The target is an AMP-binding enzyme from sulfur-oxidizing symbionts, possibly just one domain of it.

Target sequence: MIEEVLYKHPELIEAAVVGEPHTTHGEIVVAHVVAKDGSNPVSSDIRAFCRKHLGQHQVPRKVIVRDSLPKNATGKILKRELRKAGEVERGVE

Starting nanobody, numbered sequentially along the chain: EVQLVESGGGLVQPGGSLRLSCAASGSTFGIFTKAWYRQAPGKGRELVAGITDYGSTKYADSVKGRFTISRDNAKNTLYLQMNSLRPEDTAVYYCAFSWDYDDFSGNADYWGQGTLVTVSS

The predicted pose of the binder on its target:
Amino acid sequence: MIEEVLYKHPELIEAAVVGEPHTTHGEIVVAHVVAKDGSNPVSSDIRAFCRKHLGQHQVPRKVIVRDSLPKNATGKILKRELRKAGEVERGVE
Amino acid sequence: EVQLVESGGGLVQPGGSLRLSCAASGSTFGIFTKAWYRQAPGKGRELVAGITDYGSTKYADSVKGRFTISRDNAKNTLYLQMNSLRPEDTAVYYCAFSWDYDDFSGNADYWGQGTLVTVSS
Repeated sequence: MIEEVLYKHPELIEAAVVGEPHTTHGEIVVAHVVAKDGSNPVSSDIRAFCRKHLGQHQVPRKVIVRDSLPKNATGKILKRELRKAGEVERGVE
Repeated sequence: EVQLVESGGGLVQPGGSLRLSCAASGSTFGIFTKAWYRQAPGKGRELVAGITDYGSTKYADSVKGRFTISRDNAKNTLYLQMNSLRPEDTAVYYCAFSWDYDDFSGNADYWGQGTLVTVSS
């Protein structure tokens, strides 16, 4: 659902949505996106686009604009490589 | 939908104090990361102070020890207490709310109209 909305964004060519643990929020939604050539979208613009199509709580809490997404030999996006495994162990501040 | 209205700006002498307020509409005040930014004439907008929805704070080096960010969730109001003001603090001050849980890079989702602070001898 969230990825489908992101793929409708006119300035994005790829998107992947992952859940990441957060010490205060439990699990948060993080979007990793790749912009089209000549586009320079900022994260707040991408979140605003999501708000038009989703409820507030479905909007990614973080949007990371990347040069590329990691993929396997068949071209499938490797979401495990996007997740920050170390963030769970930092349960303080 | 969130609307933000700043108040408390004005003319003050160096060494003086001001308290800025940012009144927020809406029922979801507590879930946003909140910050004050400022923009001096001819300069870019810069972070002054931020507070996350879980209470962690961040300050620009130029204001540490002089400015204090705080919030009142019951009144849906964000504050900036500004002490020991200097002429270089002269700027339009903006409050901003972000859905991002800890990003103070200036990519906030909602912005107020700004309130002018002038520090002049």

Every structure and effect described here comes from a prediction model, and no binding was measured.

Q: In the binder's CDR1, I31 hydrogen-bonds through its backbone to target R61, and in CDR2, Y54 rests against target H22 and T24. What happens with I31→E and Y54→T together?

A: The pair is predicted to stabilize the complex, and this design becomes the incumbent, the best so far. E31 keeps the backbone bond and adds packing and a hydrogen bond with target H57, which binder W99 now also touches. T54 only grazes target T24 and H25. A carboxylate plausibly suits this basic patch, though neither edit can be credited alone.

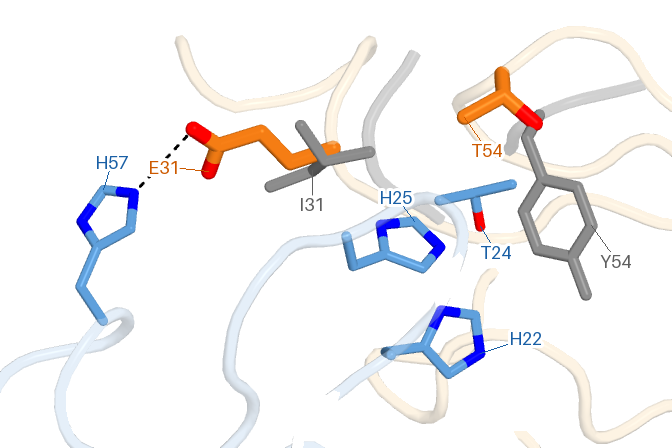
I31→E and Y54→T near target H22, T24, H25 and H57, with old side chains gray, new ones orange and target residues blue. In every panel, a dashed line is a polar contact in that particular model; the text follows the consensus of the predictions, so the two can differ.

Q: Binder D109, in CDR3, lies against target R47 and forms salt bridges with R47 and R51. What does D109→K do?

A: It is predicted to be severely damaging, and the model cannot place the binder with confidence. Lysine probably replaces attraction to the arginines with repulsion.

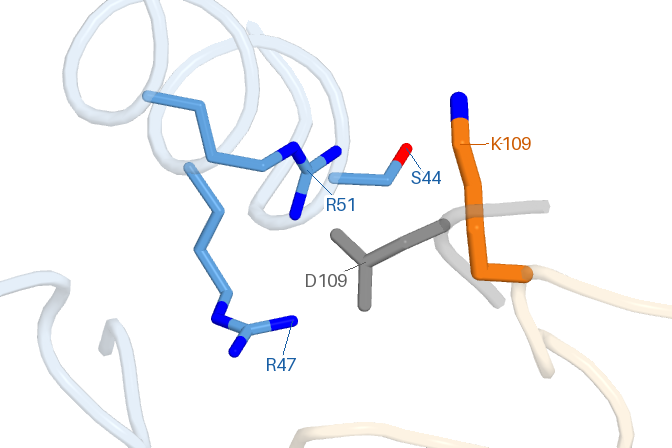
D109→K beside target S44, R47 and R51.

Q: Also in CDR3, S98 brushes target R47, while N107 hydrogen-bonds to that arginine through its backbone. How does a design with S98→F and N107→D fare?

A: The prediction is strongly deleterious, with no reliable binding arrangement. A phenyl ring may not fit where the small serine sat, or the added charge may be unwelcome. This design alone cannot separate those explanations.

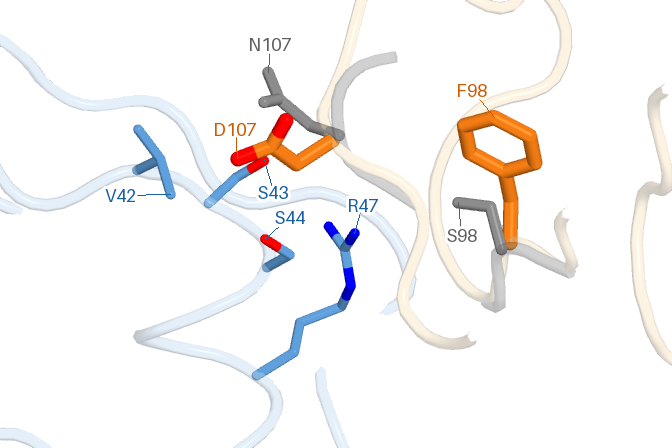
S98→F and N107→D overlaid on the incumbent's pose, near target V42, S43, S44 and R47.

Q: The ring of Y101, in CDR3, sits against target H22, I28 and K62. What follows from Y101→W?

A: Tryptophan is predicted to destabilize the complex, so tyrosine stays. W101 keeps those neighbors and adds target R61, while binder D100 gains a backbone hydrogen bond to R61. The contacts do not explain the setback, a reminder that touching more of the target need not mean fitting it better.

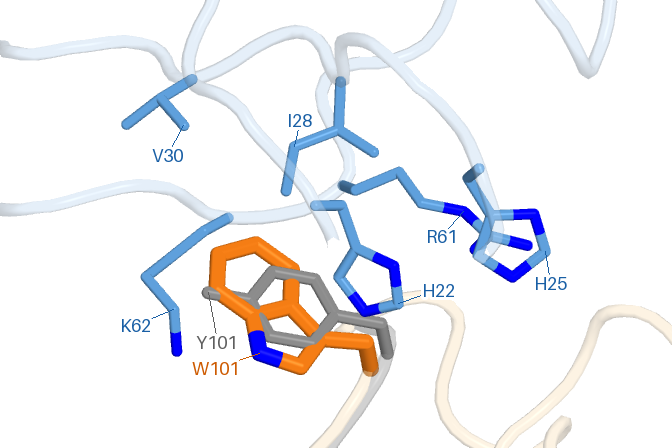
Y101→W among target H22, H25, I28, V30, R61 and K62.

Q: In CDR2, D53 makes a hydrogen bond to target H25 and a salt bridge with R61. What is the effect of D53→L?

A: The edit is predicted to be neutral and is not carried forward. Leucine gives up the polar bonds and simply leans on H25. Either that packing compensates, or the salt bridge contributed little, as is common for ion pairs exposed to water.

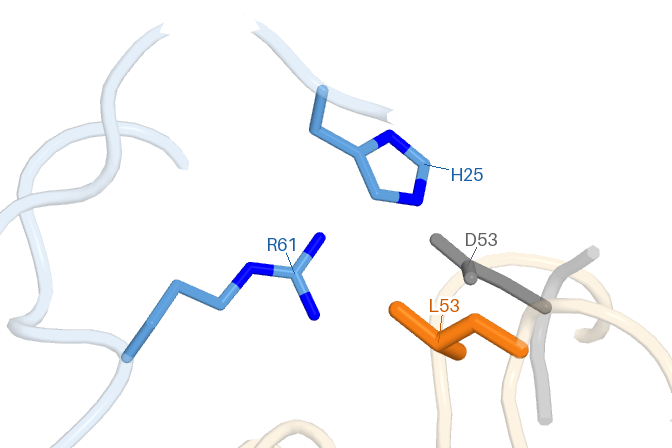
D53→L next to target H25 and R61.

Q: W99, in CDR3, nestles among target R47, Q56, H57, V59 and R61, hydrogen-bonding to the backbone of V59 and, through its own backbone, to R61. Its neighbor D100 packs and pairs charges with target K62. What about W99→R with D100→A?

A: Together they are predicted to destabilize the complex greatly, leaving its geometry uncertain. The design loses an indole and an acid while bringing a positive charge to a basic surface. Any of these could be responsible.

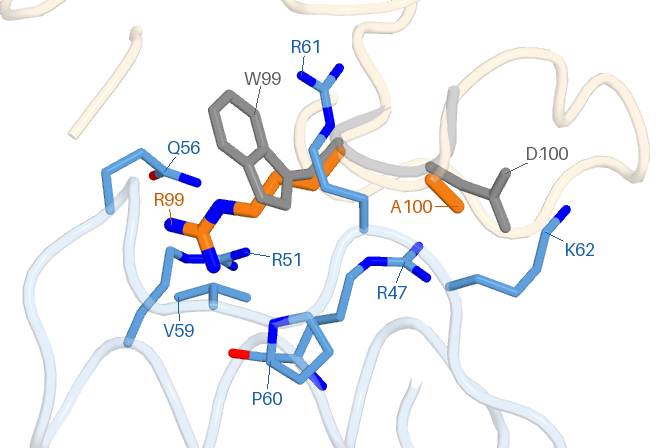
W99→R and D100→A overlaid on the incumbent's pose, with target R47, Q56, V59, R61 and K62.

Q: Return to binder D109, the partner of target R47 and R51. How does D109→V, a small hydrophobic replacement, turn out?

A: Valine is predicted to be highly deleterious, and no dependable pose emerges. Since it carries no charge, repulsion cannot be the whole story at this position. The arginines appear to need the carboxylate itself.

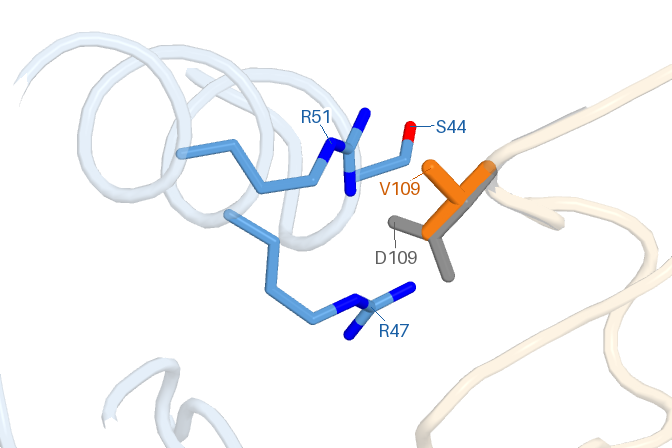
D109→V overlaid on the incumbent's pose, beside target S44, R47 and R51.

Q: Binder Y101 still lies against target H22, I28 and K62. What does the model make of Y101→K?

A: It predicts heavy damage and finds no convincing way to dock the binder. Lysine lacks a flat ring and would bring positive charge close to K62. With tryptophan costing less, the site seems to favor an aromatic residue, preferably of tyrosine's size.

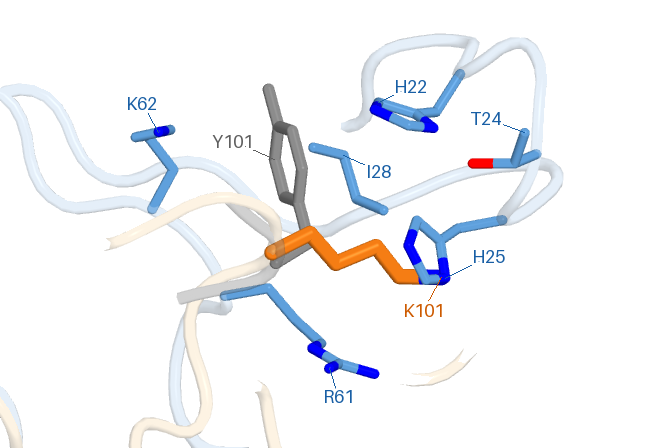
Y101→K overlaid on the incumbent's pose, among target H22, H25, I28, R61 and K62.

Q: F32, in CDR1, has no lasting contact with the target, whereas Y110, in CDR3, packs against and hydrogen-bonds to target R51. What comes of F32→R and Y110→K?

A: A large destabilization is predicted, and the binder's position is left unresolved. K110 would face an arginine with like charge, while R32 might disturb the binder's own loop packing. The blame cannot be assigned to either edit.

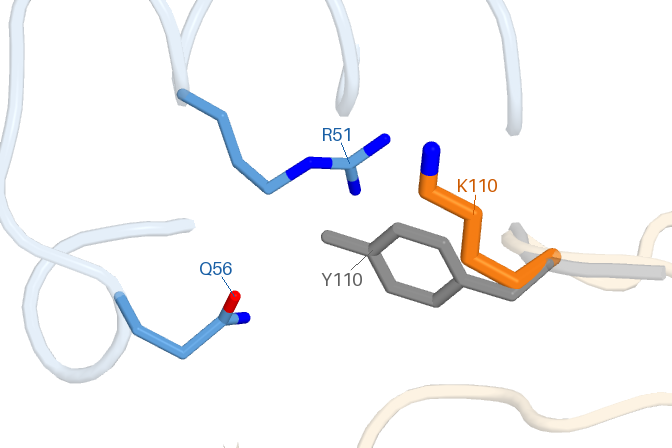
Y110→K overlaid on the incumbent's pose, near target R51 and Q56.

Q: Binder W99 is flanked by target R47 and R61 and also touches Q56, H57 and V59. What happens when W99→E puts an acid there?

A: This is predicted to be very damaging, with no trustworthy model of the complex. Glutamate offers complementary charge but neither the indole's broad face nor its hydrogen-bond donor for the V59 backbone. Shape likely matters more than charge here.

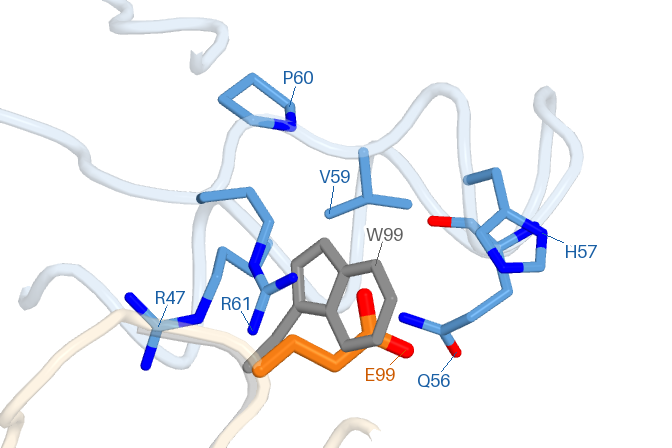
W99→E overlaid on the incumbent's pose, among target R47, Q56, H57, V59 and R61.

Q: Binder D100 lies along target K62 and forms a salt bridge with it. How does D100→W compare with the incumbent?

A: It is predicted to be far less stable, and the model settles on no clear pose. A bulky, rigid ring may be hard to accommodate in this polar spot. Whether the lost charge also matters cannot be told from this edit.

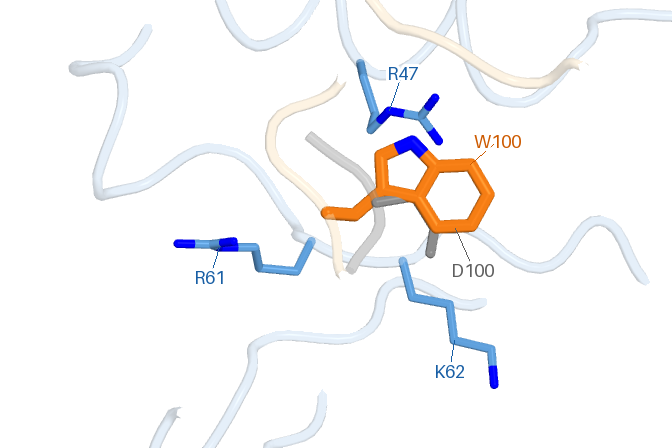
D100→W near target R47, R61 and K62.

Q: Consider W99→T, which puts a small polar residue where the binder's indole spans target R47, Q56, H57, V59 and R61. What is the result?

A: Threonine is predicted to be sharply deleterious, and the docking becomes unreliable. It can donate a hydrogen bond, but is probably too short to reach the V59 backbone or fill the space.

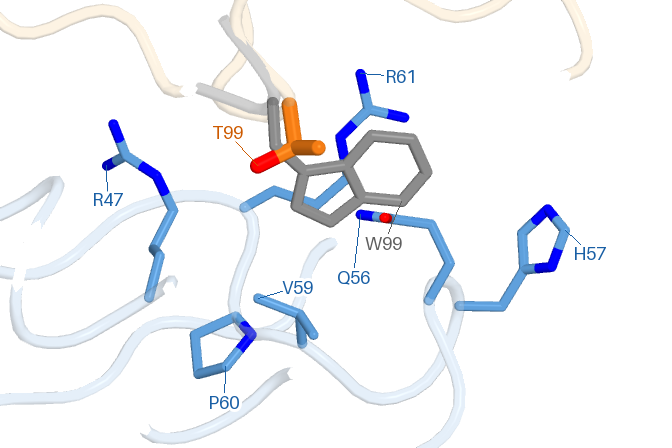
W99→T overlaid on the incumbent's pose, among target R47, Q56, H57, V59 and R61.

Q: And W99→L, with a hydrophobic side chain among those same target residues?

A: Leucine is predicted to destabilize the complex, though less than glutamate or threonine. L99 touches R47 and R61 but loses Q56, H57, V59 and the hydrogen bonds. Binder E31 trades its hydrogen bond to target H57 for a salt bridge with R61, D100 gains a backbone bond to R61, and D102 loses its salt bridge with target K62. Hydrophobic bulk apparently does only part of tryptophan's job.

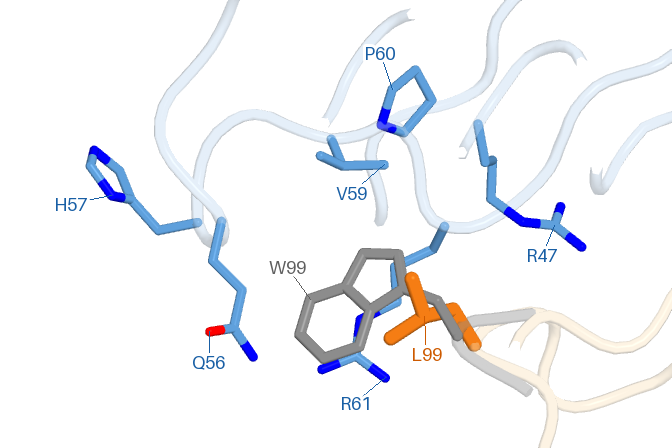
W99→L among target R47, Q56, H57, V59 and R61.

Q: In CDR3, D102 pairs with target K62, and D109 with target R47 and R51. Where do D102→N and D109→L lead?

A: The combination is predicted to be deeply damaging and yields no credible pose. Given the lysine and valine results, losing D109 could be explanation enough, so little can be concluded about N102.

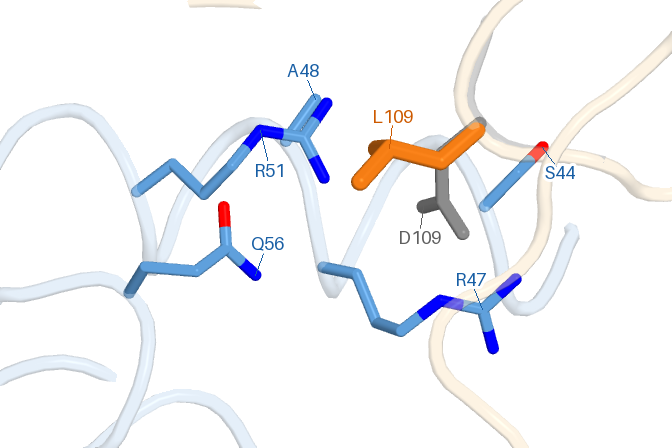
D109→L overlaid on the incumbent's pose, near target S44, R47, A48, R51 and Q56.

Q: Binder N107 contacts target R47 through a backbone hydrogen bond. What does N107→D do on its own?

A: It is predicted to be advantageous, and this design takes over as the incumbent. D107 keeps the R47 bond, packs against target V42 and S44, and hydrogen-bonds to the S44 side chain and the backbones of S43 and S44. Those serines begin a helix, where free backbone NH groups welcome a carboxylate, so the aspartate probably acts as a cap.

Around target R61, binder E31 gains a salt bridge as D53 loses one, D100 adds packing, and Y101 gains a hydrogen bond while leaving target K62. The earlier setback with both edits now points to S98→F.

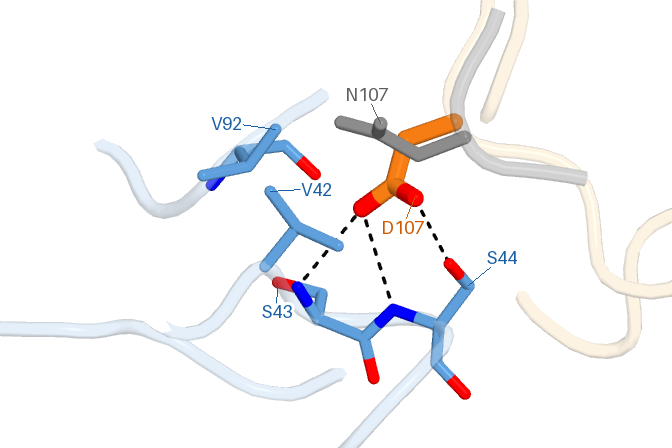
N107→D beside target V42, S43, S44 and V92.

Q: D103, in CDR3, makes no persistent contact with the target. What does D103→Y bring?

A: It is predicted to be tolerated without benefit, and the incumbent stands. Y103 finds no steady partner either, and binder D100 stops packing against target R61. In this pose the position probably faces mostly solvent.

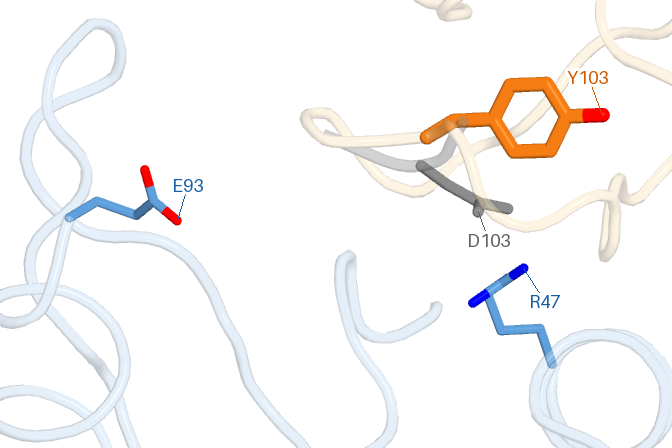
D103→Y with target R47 and E93.

Q: Binder D100 now lies against target R61 and K62, with a backbone hydrogen bond to the former and a salt bridge to the latter. How does D100→Q fare?

A: Glutamine is predicted to be beneficial and is kept. Q100 gives up the salt bridge but retains the packing, and it hydrogen-bonds to target R47 and the backbone of V63. Binder Y101 now makes the backbone bond to R61, and D103 gains a salt bridge with R47. Binder W99 and D109 stop packing against R47, and D102 stops packing against target H22.

A longer amide that both donates and accepts hydrogen bonds seems to suit this spot. Tryptophan's trouble was therefore more likely its shape than its lack of charge.

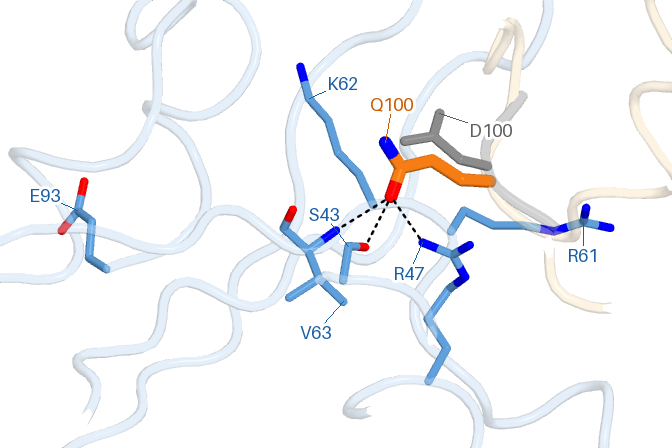
D100→Q among target S43, R47, R61, K62, V63 and E93.

This last design is the best overall, carrying I31→E, Y54→T, N107→D and D100→Q. It is predicted to be much better than the starting nanobody, although confidence in its modelled interface is only moderate.

Final sequence: EVQLVESGGGLVQPGGSLRLSCAASGSTFGEFTKAWYRQAPGKGRELVAGITDTGSTKYADSVKGRFTISRDNAKNTLYLQMNSLRPEDTAVYYCAFSWQYDDFSGDADYWGQGTLVTVSS

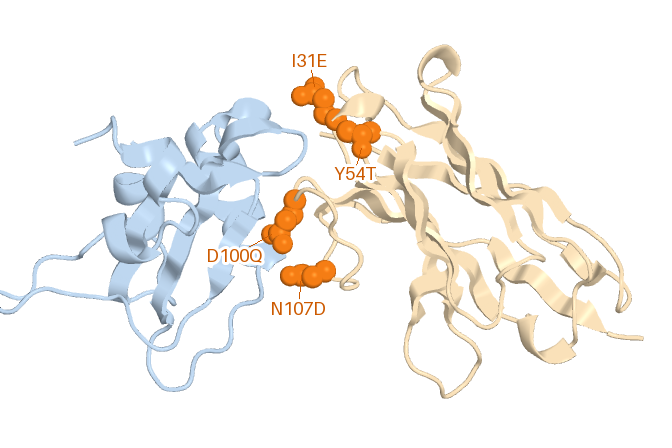
The final complex, with the target pale blue, the binder pale orange and side chains that differ from the start as orange spheres.

What does this target want from a binder? The predictions favor a CDR3 that sets aromatic and polar side chains precisely against a basic surface. Tryptophan at binder position 99 covers target Q56, H57, V59 and R61 and bonds to the V59 backbone. Tyrosine at 101 fits against target H22, H25, I28 and R61, and aspartate at 109 pairs with target R47 and R51.

Around that core, the predictions favor aspartate at 107 for the helix start at target S43 and S44, and glutamine at 100 to reach target R47 and V63. Binder E31, by target H57 and R61, and Y110, by target R51 and Q56, look well matched, though neither was tested alone. Positions 53 and 103 each tolerated a very different side chain.

The predictions argue against smaller residues at 99, even acidic ones, against lysine at 101 or 109, and against hydrophobic replacements for D109. Extra bulk is also disfavored at 100 and 101 when it comes as tryptophan, and probably at 98 as phenylalanine.